Biochemist: The target is a bacterial DUF1937 domain-containing protein, from a family named for having no known function.
Target sequence: MKKIYLAIPYTHEDASVREFRFELANQVTAKLINEGNIVYSPISSSHPLVKYGLPGHWDYWKEFDEFFIGVCDELHVVKADGWKQSTGVQAEIKIAETLGKPVIFIDVLDGDMVGV
Starting minibinder: QRWINLRKYRMIVAKIAVNALKMTPEERKEAKELLEEMREDVLEALKKKPTFAAQFALNLIDKTLRELEEIDRAEQ

Here is the predicted structure of the unmutated complex.
Amino acid sequence: MKKIYLAIPYTHEDASVREFRFELANQVTAKLINEGNIVYSPISSSHPLVKYGLPGHWDYWKEFDEFFIGVCDELHVVKADGWKQSTGVQAEIKIAETLGKPVIFIDVLDGDMVGV
Amino acid sequence: QRWINLRKYRMIVAKIAVNALKMTPEERKEAKELLEEMREDVLEALKKKPTFAAQFALNLIDKTLRELEEIDRAEQ
């Protein structure tokens, strides 16, 4: 049993992309939980709250990330489209590296061409 | 054997979901028919090889179908 912080790209100008990323986070979280882990998904918890107004400044989110990554054993990064260019994901990776936490990259959408 | 592209399916589903509230009843009917066809393909893919990508596509399709049905009921 591991304590996993799940990182996934979220921010995008298109709301449909943000909804897709939210749903992906939810289903990866459920998969990891069913595999016997404790999982924290900041996107799963934060996305429903955006409509009420959340802090936009980095000082808050840096402290947020440091706390939650700090209590986890590993950072898992979903290699969804745009993950390399995501400032949020890259910041989370840097924090995990600074804290000596393993960074695991996962590709859950591999194999898009399937036979029917 | 036929092949489908799950990434293409996810993109179609996302577009339907974003536009659902702006669709006419006829457009929603057409969208539901397309989603049901896509759903049958994904179920067959899961039967042959259960993968996360196929299950995720099925879940997106089912979520969007429920949303379209809710809109239809609200307009009753």
């Amino acid at each position: 049993m591991k304590k996993i912080y799940l990182a996934i790209p979220y921010t995008h100008e298109d709301a449909s992309v943000r909804e897709f990323r939210f749903e992906l986070a939810n289903q990866v979280t459920a998969k990891l939980i069913n595999e016997g882990n404790i999982v924290y998904s900041p996107i799963s918890s934060s996305h429903p709250l955006v409509k009420y107004g959340l802090p936009g400044h980095w000082d808050y989110w840096k402290e947020f990330d440091e706390f939650f990554i700090g209590v986890c054993d590993e950072l898992h990064v979903v290699k969804a489209d745009g993950w390399k260019q995501s400032t949020g994901v890259q910041a989370e990776i840097k924090i995990a590296e600074t804290l000596g936490k393993p960074v695991i990259f996962i590709d859950v959408l591999d194999g898009d061409m399937v036979g029917v | 054997q036929r092949w489908i592209n799950l990434r293409k399916y996810r993109m179609i589903v996302a577009k339907i979901a974003v536009n659902a509230l702006k669709m006419t009843p006829e457009e929603r009917k057409e969208a539901k028919e397309l989603l049901e066809e896509m759903r049958e393909d994904v179920l067959e893919a899961l039967k042959k090889k259960p993968t996360f990508a196929a299950q995720f596509a099925l879940n997106l399709i089912d979520k969007t179908l429920r949303e379209l049905e809710e809109i239809d009921r609200a307009e009753q």
What does the site look like?

Structural biologist: One part is a greasy patch on the target's helices, centred on Phe20 and Leu24, with Leu109 beside it and Glu23 and Gln27 among them. The other is a strand, Met113 to Gly115, running on to Val116. The binder's first strand pairs with that stretch through its backbone, while its helices 1 and 3 cover the patch. Everything we discuss, poses and outcomes alike, is what a structure prediction model expects, not a measurement, and real binding may differ.

Biochemist: Give me a verdict on Lys48→Pro with Phe52→Leu: is the predicted binding tighter, looser or the same? Lys48, on helix 2, hydrogen-bonds to the backbone of the target's Val116. Phe52, on helix 3, lies against the target's Leu24, Gln27, Val28, Lys31, Val108 and Leu109.

Structural biologist: Much looser, by prediction, so the starting design remains the incumbent. The model finds no reliable pose, which leaves no new contacts to read. Proline tends to disrupt helices, which may be the reason, but the two mutations can't be separated.

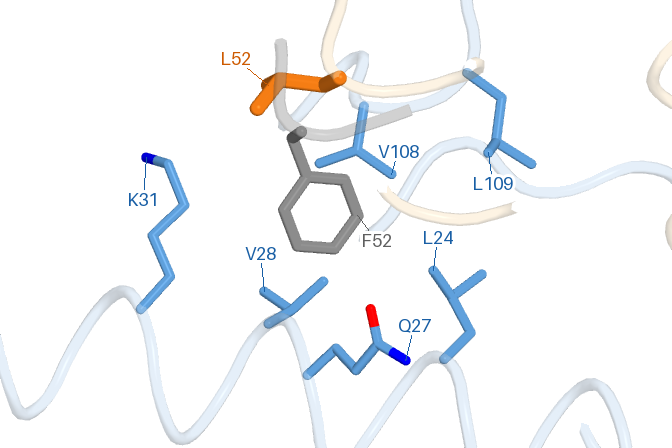
Phe52→Leu in close-up, with the old side chain gray, the new one orange and the target's Leu24, Gln27, Val28, Lys31, Val108 and Leu109 blue. Each close-up shows one of several predicted models, with close polar atoms joined by dashes; some don't hold up in repeat predictions, and the text doesn't count them.

Biochemist: Next, Arg2→Ile with Phe56→Asn. Arg2, in the opening loop, pairs backbone to backbone with the target's Val116. Phe56, on helix 3, sits on the target's Phe20, Glu23, Leu24, Gln27 and Leu109. Is this mutant expected to keep, gain or lose binding?

Structural biologist: It is expected to lose it, and heavily. The incumbent stands. Again no trustworthy pose emerges. Asparagine is small and polar, probably a poor substitute for an aromatic ring on a greasy patch, though Arg2→Ile may share the blame.

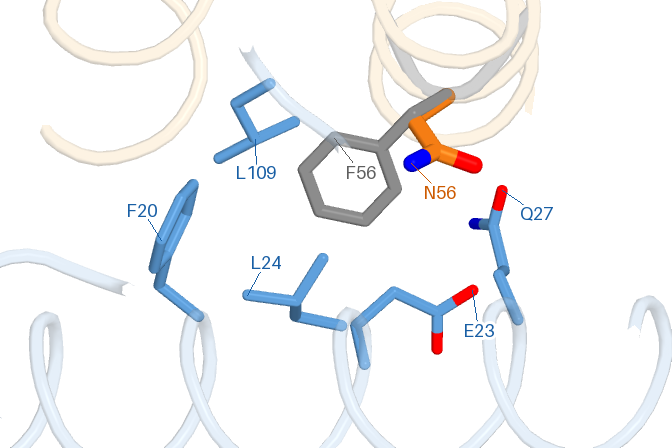
Phe56→Asn, with the mutant laid onto the earlier design's pose, near the target's Phe20, Glu23, Leu24, Gln27 and Leu109.

Biochemist: Now two on helix 1: Arg7→Tyr and Arg10→Tyr. Arg7 forms a salt bridge with the target's Asp81, and Arg10 forms one with the target's Asp112 while also lying on Phe20 and Leu109. Is this mutant predicted to bind less well than the incumbent?

Structural biologist: No, it is predicted to bind better, and it becomes the incumbent. Both salt bridges go. Tyr7 now rests on the target's Phe20, and Tyr10 keeps Phe20 and Leu109. Aromatic contact may repay the lost charge pairing, but this mutant doesn't say which tyrosine matters.

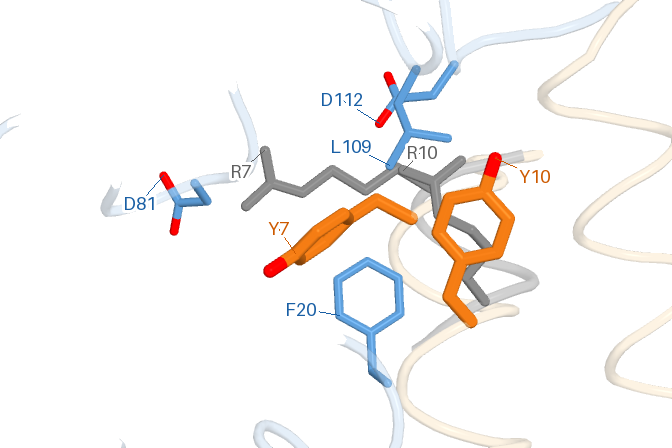
Arg7→Tyr and Arg10→Tyr beside the target's Phe20, Asp81, Leu109 and Asp112.

Biochemist: Then take Tyr7→Arg with Ala14→Arg, both on helix 1. Tyr7 touches the target's Phe20; Ala14 touches the target's Ser16 and Phe20. Claim: this mutant and the incumbent are predicted to bind about equally. True or false?

Structural biologist: False; the mutant is predicted to bind better, so it is carried forward. Arg7 regains its salt bridge with the target's Asp81, and Arg14 hydrogen-bonds to the target's Ser16. Opposite charges meeting at position 7 are a plausible reason, though Arg14 could contribute too.

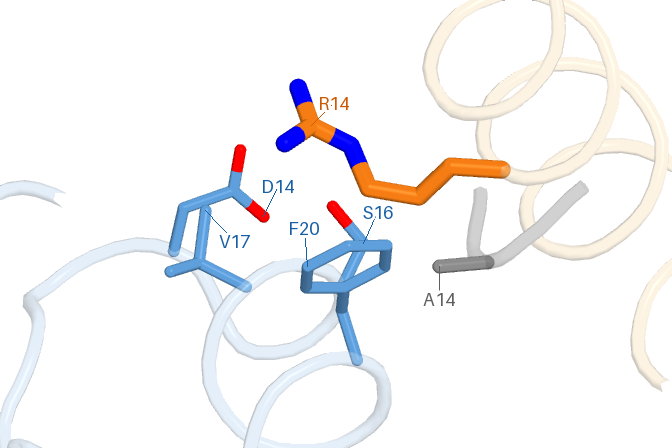
Ala14→Arg beside the target's Ser16, Val17 and Phe20.

Biochemist: Is Arg2→Lys with Leu60→Phe expected to do anything to binding at all? Arg2 still pairs with the target's Val116, and Leu60, on helix 3, covers the target's Phe20 and Glu23.

Structural biologist: Yes, it is predicted to weaken it, so the incumbent stays. Yet Lys2 keeps the backbone pairing, Phe60 keeps both neighbours, and Arg14 even gains contact with the target's Phe20. The contacts don't explain the loss.

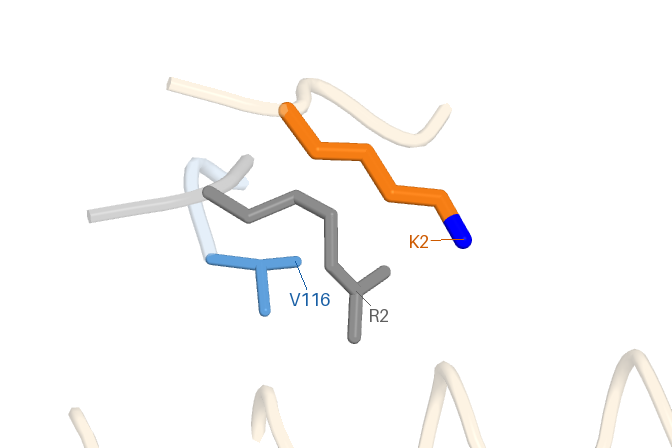
Arg2→Lys beside the target's Val116.

Biochemist: Gln1→Leu with Leu60→Ile: predicted tighter, looser or the same? Gln1, at the chain's start, only grazes the target's Gly115 and Val116, while Leu60 covers Phe20 and Glu23.

Structural biologist: Looser, the model predicts, and the incumbent holds. Leu1 settles on the target's Gly115, but Ile60 has only marginal contact with Phe20, Glu23 and Gln27, and Arg14 loses its hydrogen bond to the target's Ser16. The differently branched isoleucine may reach the patch less well.

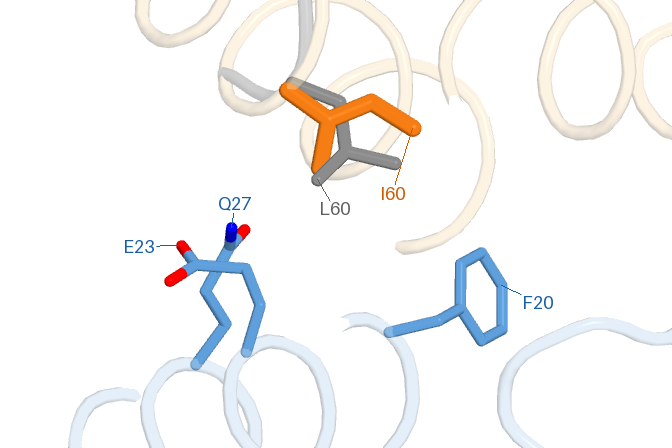
Leu60→Ile beside the target's Phe20, Glu23 and Gln27.

Biochemist: I'd like to know whether a triple mutant, Glu44→Lys, Ala53→Ser and Leu60→Phe, is expected to keep, gain or lose binding. Glu44, on helix 2, touches the target's Val116; Ala53, on helix 3, touches the target's Leu109; Leu60 is as before.

Structural biologist: It is expected to lose some, so it isn't adopted. Lys44 and Phe60 hold their predecessors' contacts, but Ser53 meets the target's Val108 and Leu109 only lightly. A polar hydroxyl near greasy residues could cost something, but three changes at once leave that open.

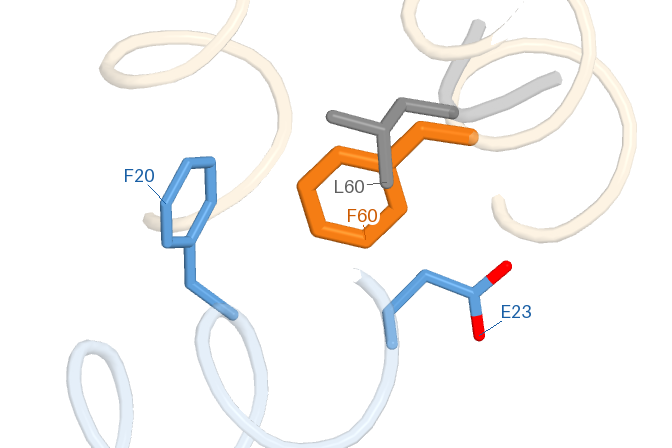
Leu60→Phe beside the target's Phe20 and Glu23.

Biochemist: Arg14→Leu with Phe56→Leu: is that predicted to bind less well than the incumbent? Arg14 hydrogen-bonds to the target's Ser16, and Phe56 spans Phe20, Glu23, Leu24, Gln27 and Leu109.

Structural biologist: Yes, less well, by prediction; the incumbent is unchanged. Leu14 turns to the target's Val17 and Phe20, while Leu56 keeps only Leu24 and Gln27. Leucine is smaller than phenylalanine, which probably explains the narrower coverage at 56.

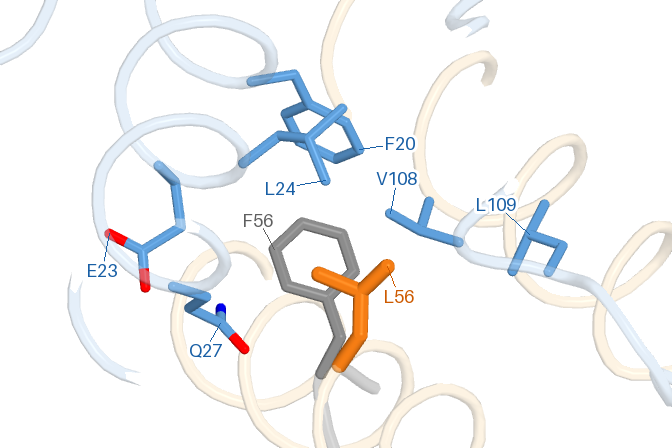
Phe56→Leu near the target's Phe20, Glu23, Leu24, Gln27, Val108 and Leu109.

Biochemist: Claim: Leu6→Val with Asp41→Phe leaves predicted binding about equal. Leu6, where helix 1 begins, pairs through its backbone with the target's Asp112 and lies on Val114. Asp41, on helix 2, is at the fringe near Val116. True or false?

Structural biologist: False; the mutant is predicted to bind far worse and is dropped. Val6 loses the backbone pairing and most of its contact, and Phe41 stays at the fringe. Valine's shorter side chain may fill the space by Val114 poorly, but Phe41 isn't cleared.

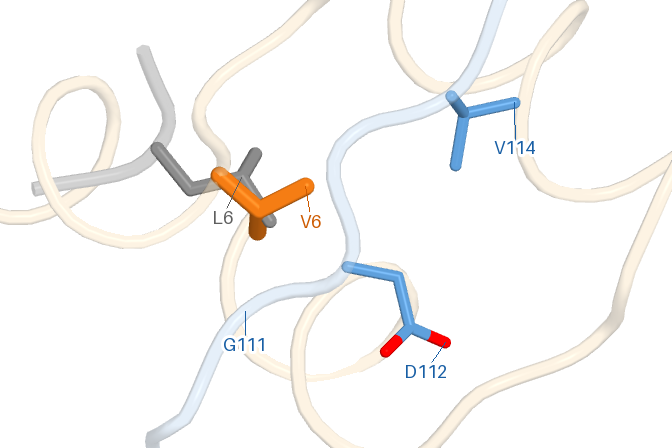
Leu6→Val beside the target's Asp112 and Val114.

Biochemist: Is Asp41→Ser with Phe52→Tyr expected to change binding? Asp41 is still peripheral, and Phe52 lies across the target's Leu24, Gln27, Val28, Lys31, Val108 and Leu109.

Structural biologist: Yes, the prediction is a severe weakening, and the incumbent stays. Tyr52 retains only the target's Lys31, and Arg7 loses its salt bridge with Asp81. Tyrosine's added hydroxyl may sit badly in such greasy surroundings.

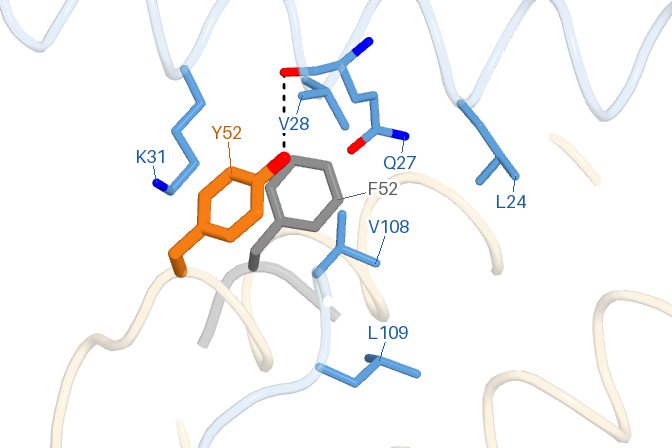
Phe52→Tyr beside the target's Leu24, Gln27, Val28, Lys31, Val108 and Leu109.

Biochemist: Tyr10→Arg with Ala53→Ser: what's the predicted verdict? Tyr10 lies on the target's Phe20 and Leu109; Ala53 also touches Leu109.

Structural biologist: Far looser, by prediction, so Tyr10 stays in the incumbent. No dependable pose comes back. Giving up an aromatic ring against Phe20 may hurt, but Ser53 is a second suspect.

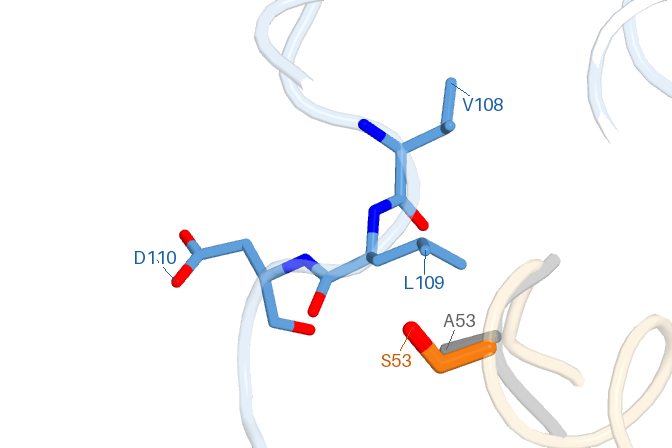
Ala53→Ser, with the mutant laid onto the earlier design's pose, near the target's Val108 and Leu109.

Biochemist: What about Asn5→Tyr with Lys48→Val: is it expected to keep, gain or lose binding? Asn5, on the strand, touches the target's Met113, and Lys48 hydrogen-bonds to the backbone of Val116.

Structural biologist: It is expected to lose a great deal, and the incumbent survives. Tyr5 still touches Met113, and Val48 lies on the target's Val114 and Val116. Valine can't replace lysine's side-chain hydrogen bond, a probable part of the cost.

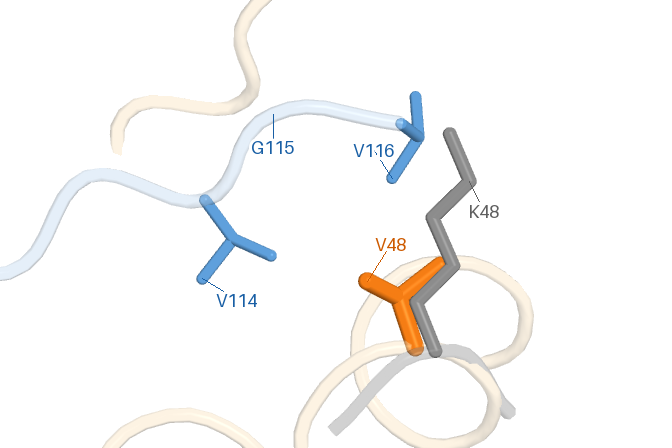
Lys48→Val, with the old binder laid onto the new pose, beside the target's Val114, Gly115 and Val116.

Biochemist: Are Arg2→Pro, Leu6→Asn and Ala45→Val together predicted to bind less well than the incumbent? Arg2 and Leu6 pair through their backbones with the target's Val116 and Asp112, and Ala45, on helix 2, touches Val114.

Structural biologist: Yes, far less well in the model's prediction, so the incumbent is kept. Pro2 and Val45 have no lasting contact, Asn6 shifts to the target's Met113, and Ile4 loses its backbone pairing with Val114. Proline lacks the backbone N–H of other residues, which probably harms the strand pairing.

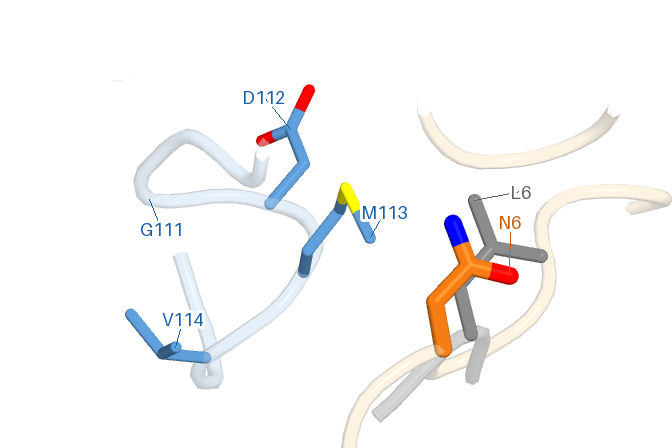
Leu6→Asn beside the target's Asp112, Met113 and Val114.

Biochemist: Claim: Arg14→Ala, Asp41→Asn and Leu60→Phe together make no difference to predicted binding. Arg14 hydrogen-bonds to the target's Ser16, Asp41 is peripheral, and Leu60 covers Phe20 and Glu23. True or false?

Structural biologist: False; the mutant is predicted to bind far better and is the new incumbent. Ala14 touches Ser16 and Phe20, Phe60 keeps Phe20 and Glu23, and Met11 now reaches the target's Ser16, Val17 and Phe20. Removing bulky Arg14 may make room for Met11, though the gain belongs to the trio.

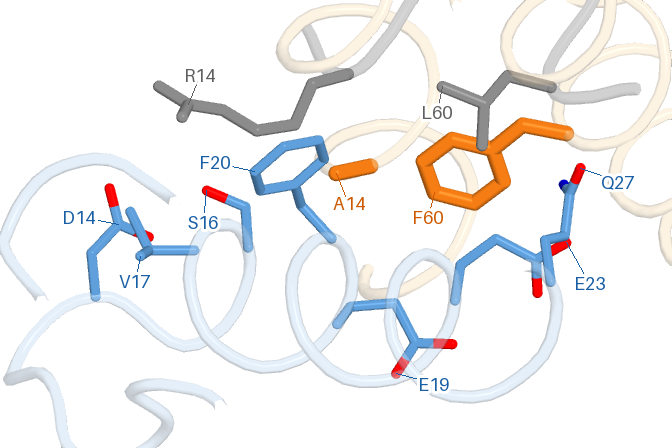
Arg14→Ala and Leu60→Phe beside the target's Ser16, Val17, Phe20 and Glu23.

Biochemist: Are Ala45→Glu, Phe52→Met and Lys63→Met expected to affect binding? Ala45 touches the target's Val114, Phe52 lies on Gln27, Val28, Lys31, Val108 and Leu109, and Lys63, on helix 3, forms a salt bridge with Glu23.

Structural biologist: Yes, the trio is predicted to weaken it greatly, and the incumbent stays. Glu45 finds no steady partner, Met52 keeps only Lys31 and Val108, and Met63 hardly meets Glu23. Uncharged methionine can't form the salt bridge, a likely share of the loss.

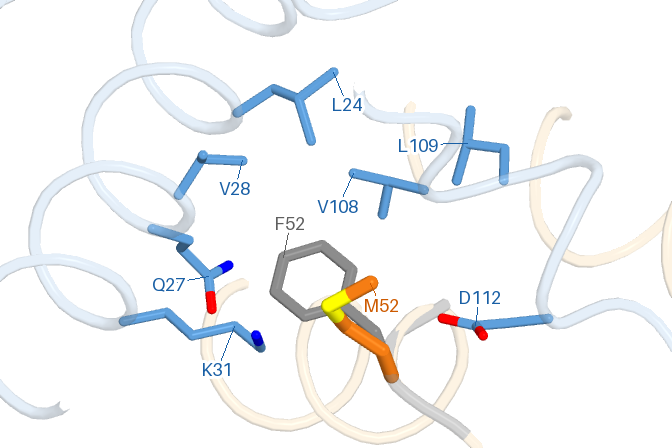
Phe52→Met beside the target's Leu24, Gln27, Val28, Lys31, Val108 and Leu109.

Biochemist: Ala53→Tyr with Phe60→Val: predicted tighter, looser or the same? Ala53 touches the target's Leu109, and Phe60 covers Phe20 and Glu23.

Structural biologist: Much looser, the model predicts, and the incumbent is kept. There is no pose to rely on. Tyrosine is far bulkier than alanine and may not fit at 53, while Val60 gives up an aromatic ring; either could be responsible.

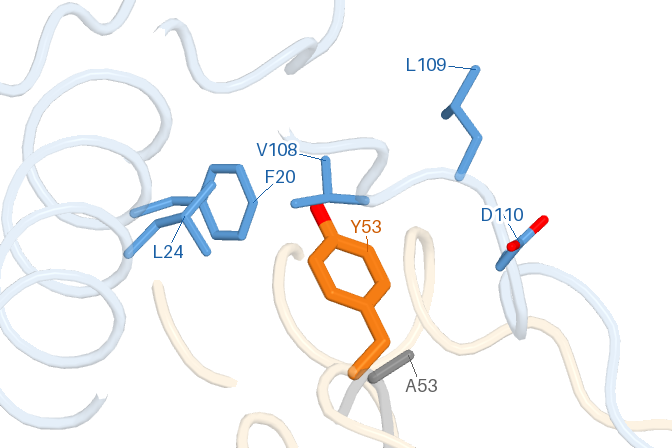
Ala53→Tyr near the target's Phe20, Leu24, Val108 and Leu109.

Biochemist: And Phe60→Tyr with Lys63→Met: is binding expected to be kept, gained or lost? Phe60 covers Phe20 and Glu23, and Lys63 bridges to Glu23.

Structural biologist: Lost, and by a lot, according to the prediction. Tyr60 keeps both neighbours and Met63 still touches Glu23, but without the salt bridge. Phe56 also loses Leu109 and its backbone hydrogen bond to the target's Gln27. The missing charge pair is a reasonable suspect.

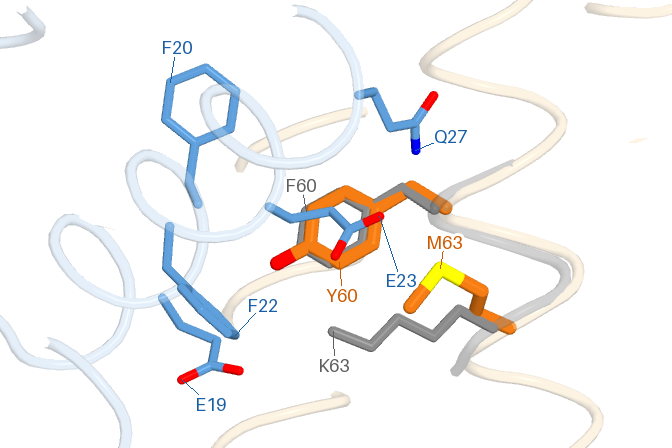
Phe60→Tyr and Lys63→Met beside the target's Phe20, Glu23 and Gln27.

Biochemist: So which design is best overall?

Structural biologist: The incumbent from the Arg14→Ala, Asp41→Asn, Leu60→Phe mutant, predicted to bind far better than the start. It differs from the start by Arg10→Tyr, Asp41→Asn and Leu60→Phe; positions 7 and 14 are back to Arg and Ala.
Best design: QRWINLRKYYMIVAKIAVNALKMTPEERKEAKELLEEMRENVLEALKKKPTFAAQFALNFIDKTLRELEEIDRAEQ

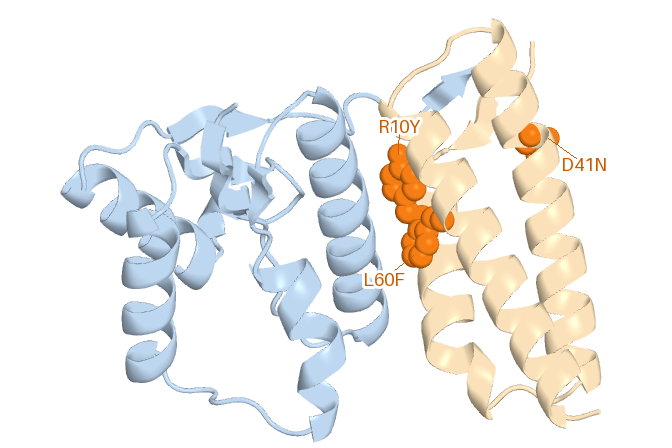
The whole final complex, with the target pale blue, the binder pale orange and the side chains that differ from the start shown as orange spheres.

Biochemist: What does this target want from a binder?

Structural biologist: The predictions favor aromatic side chains on the greasy patch. Every mutant that replaces Phe52 or Phe56 is predicted to do worse, and Tyr10 arrives with a predicted gain. Position 60 seems to depend on its surroundings: in the model, Phe loses twice alongside Arg14 and wins once alongside Ala14, while mutants with Ile, Val or Tyr all lose. Position 53 seems to want a small, nonpolar residue, since mutants with Ser or Tyr there are predicted to do worse.

Charge belongs at the rim: Arg7 facing the target's Asp81 and Asp112, Lys63 facing Glu23, and Lys48 reaching the backbone of Val116. Along the strand, the predictions favor protecting the backbone pairing of Arg2, Ile4 and Leu6, avoiding proline at 2, and keeping leucine at 6. Ala45 also looks best left alone. These mutations were all tried in company, so treat each single-position lesson as a hint, not proof.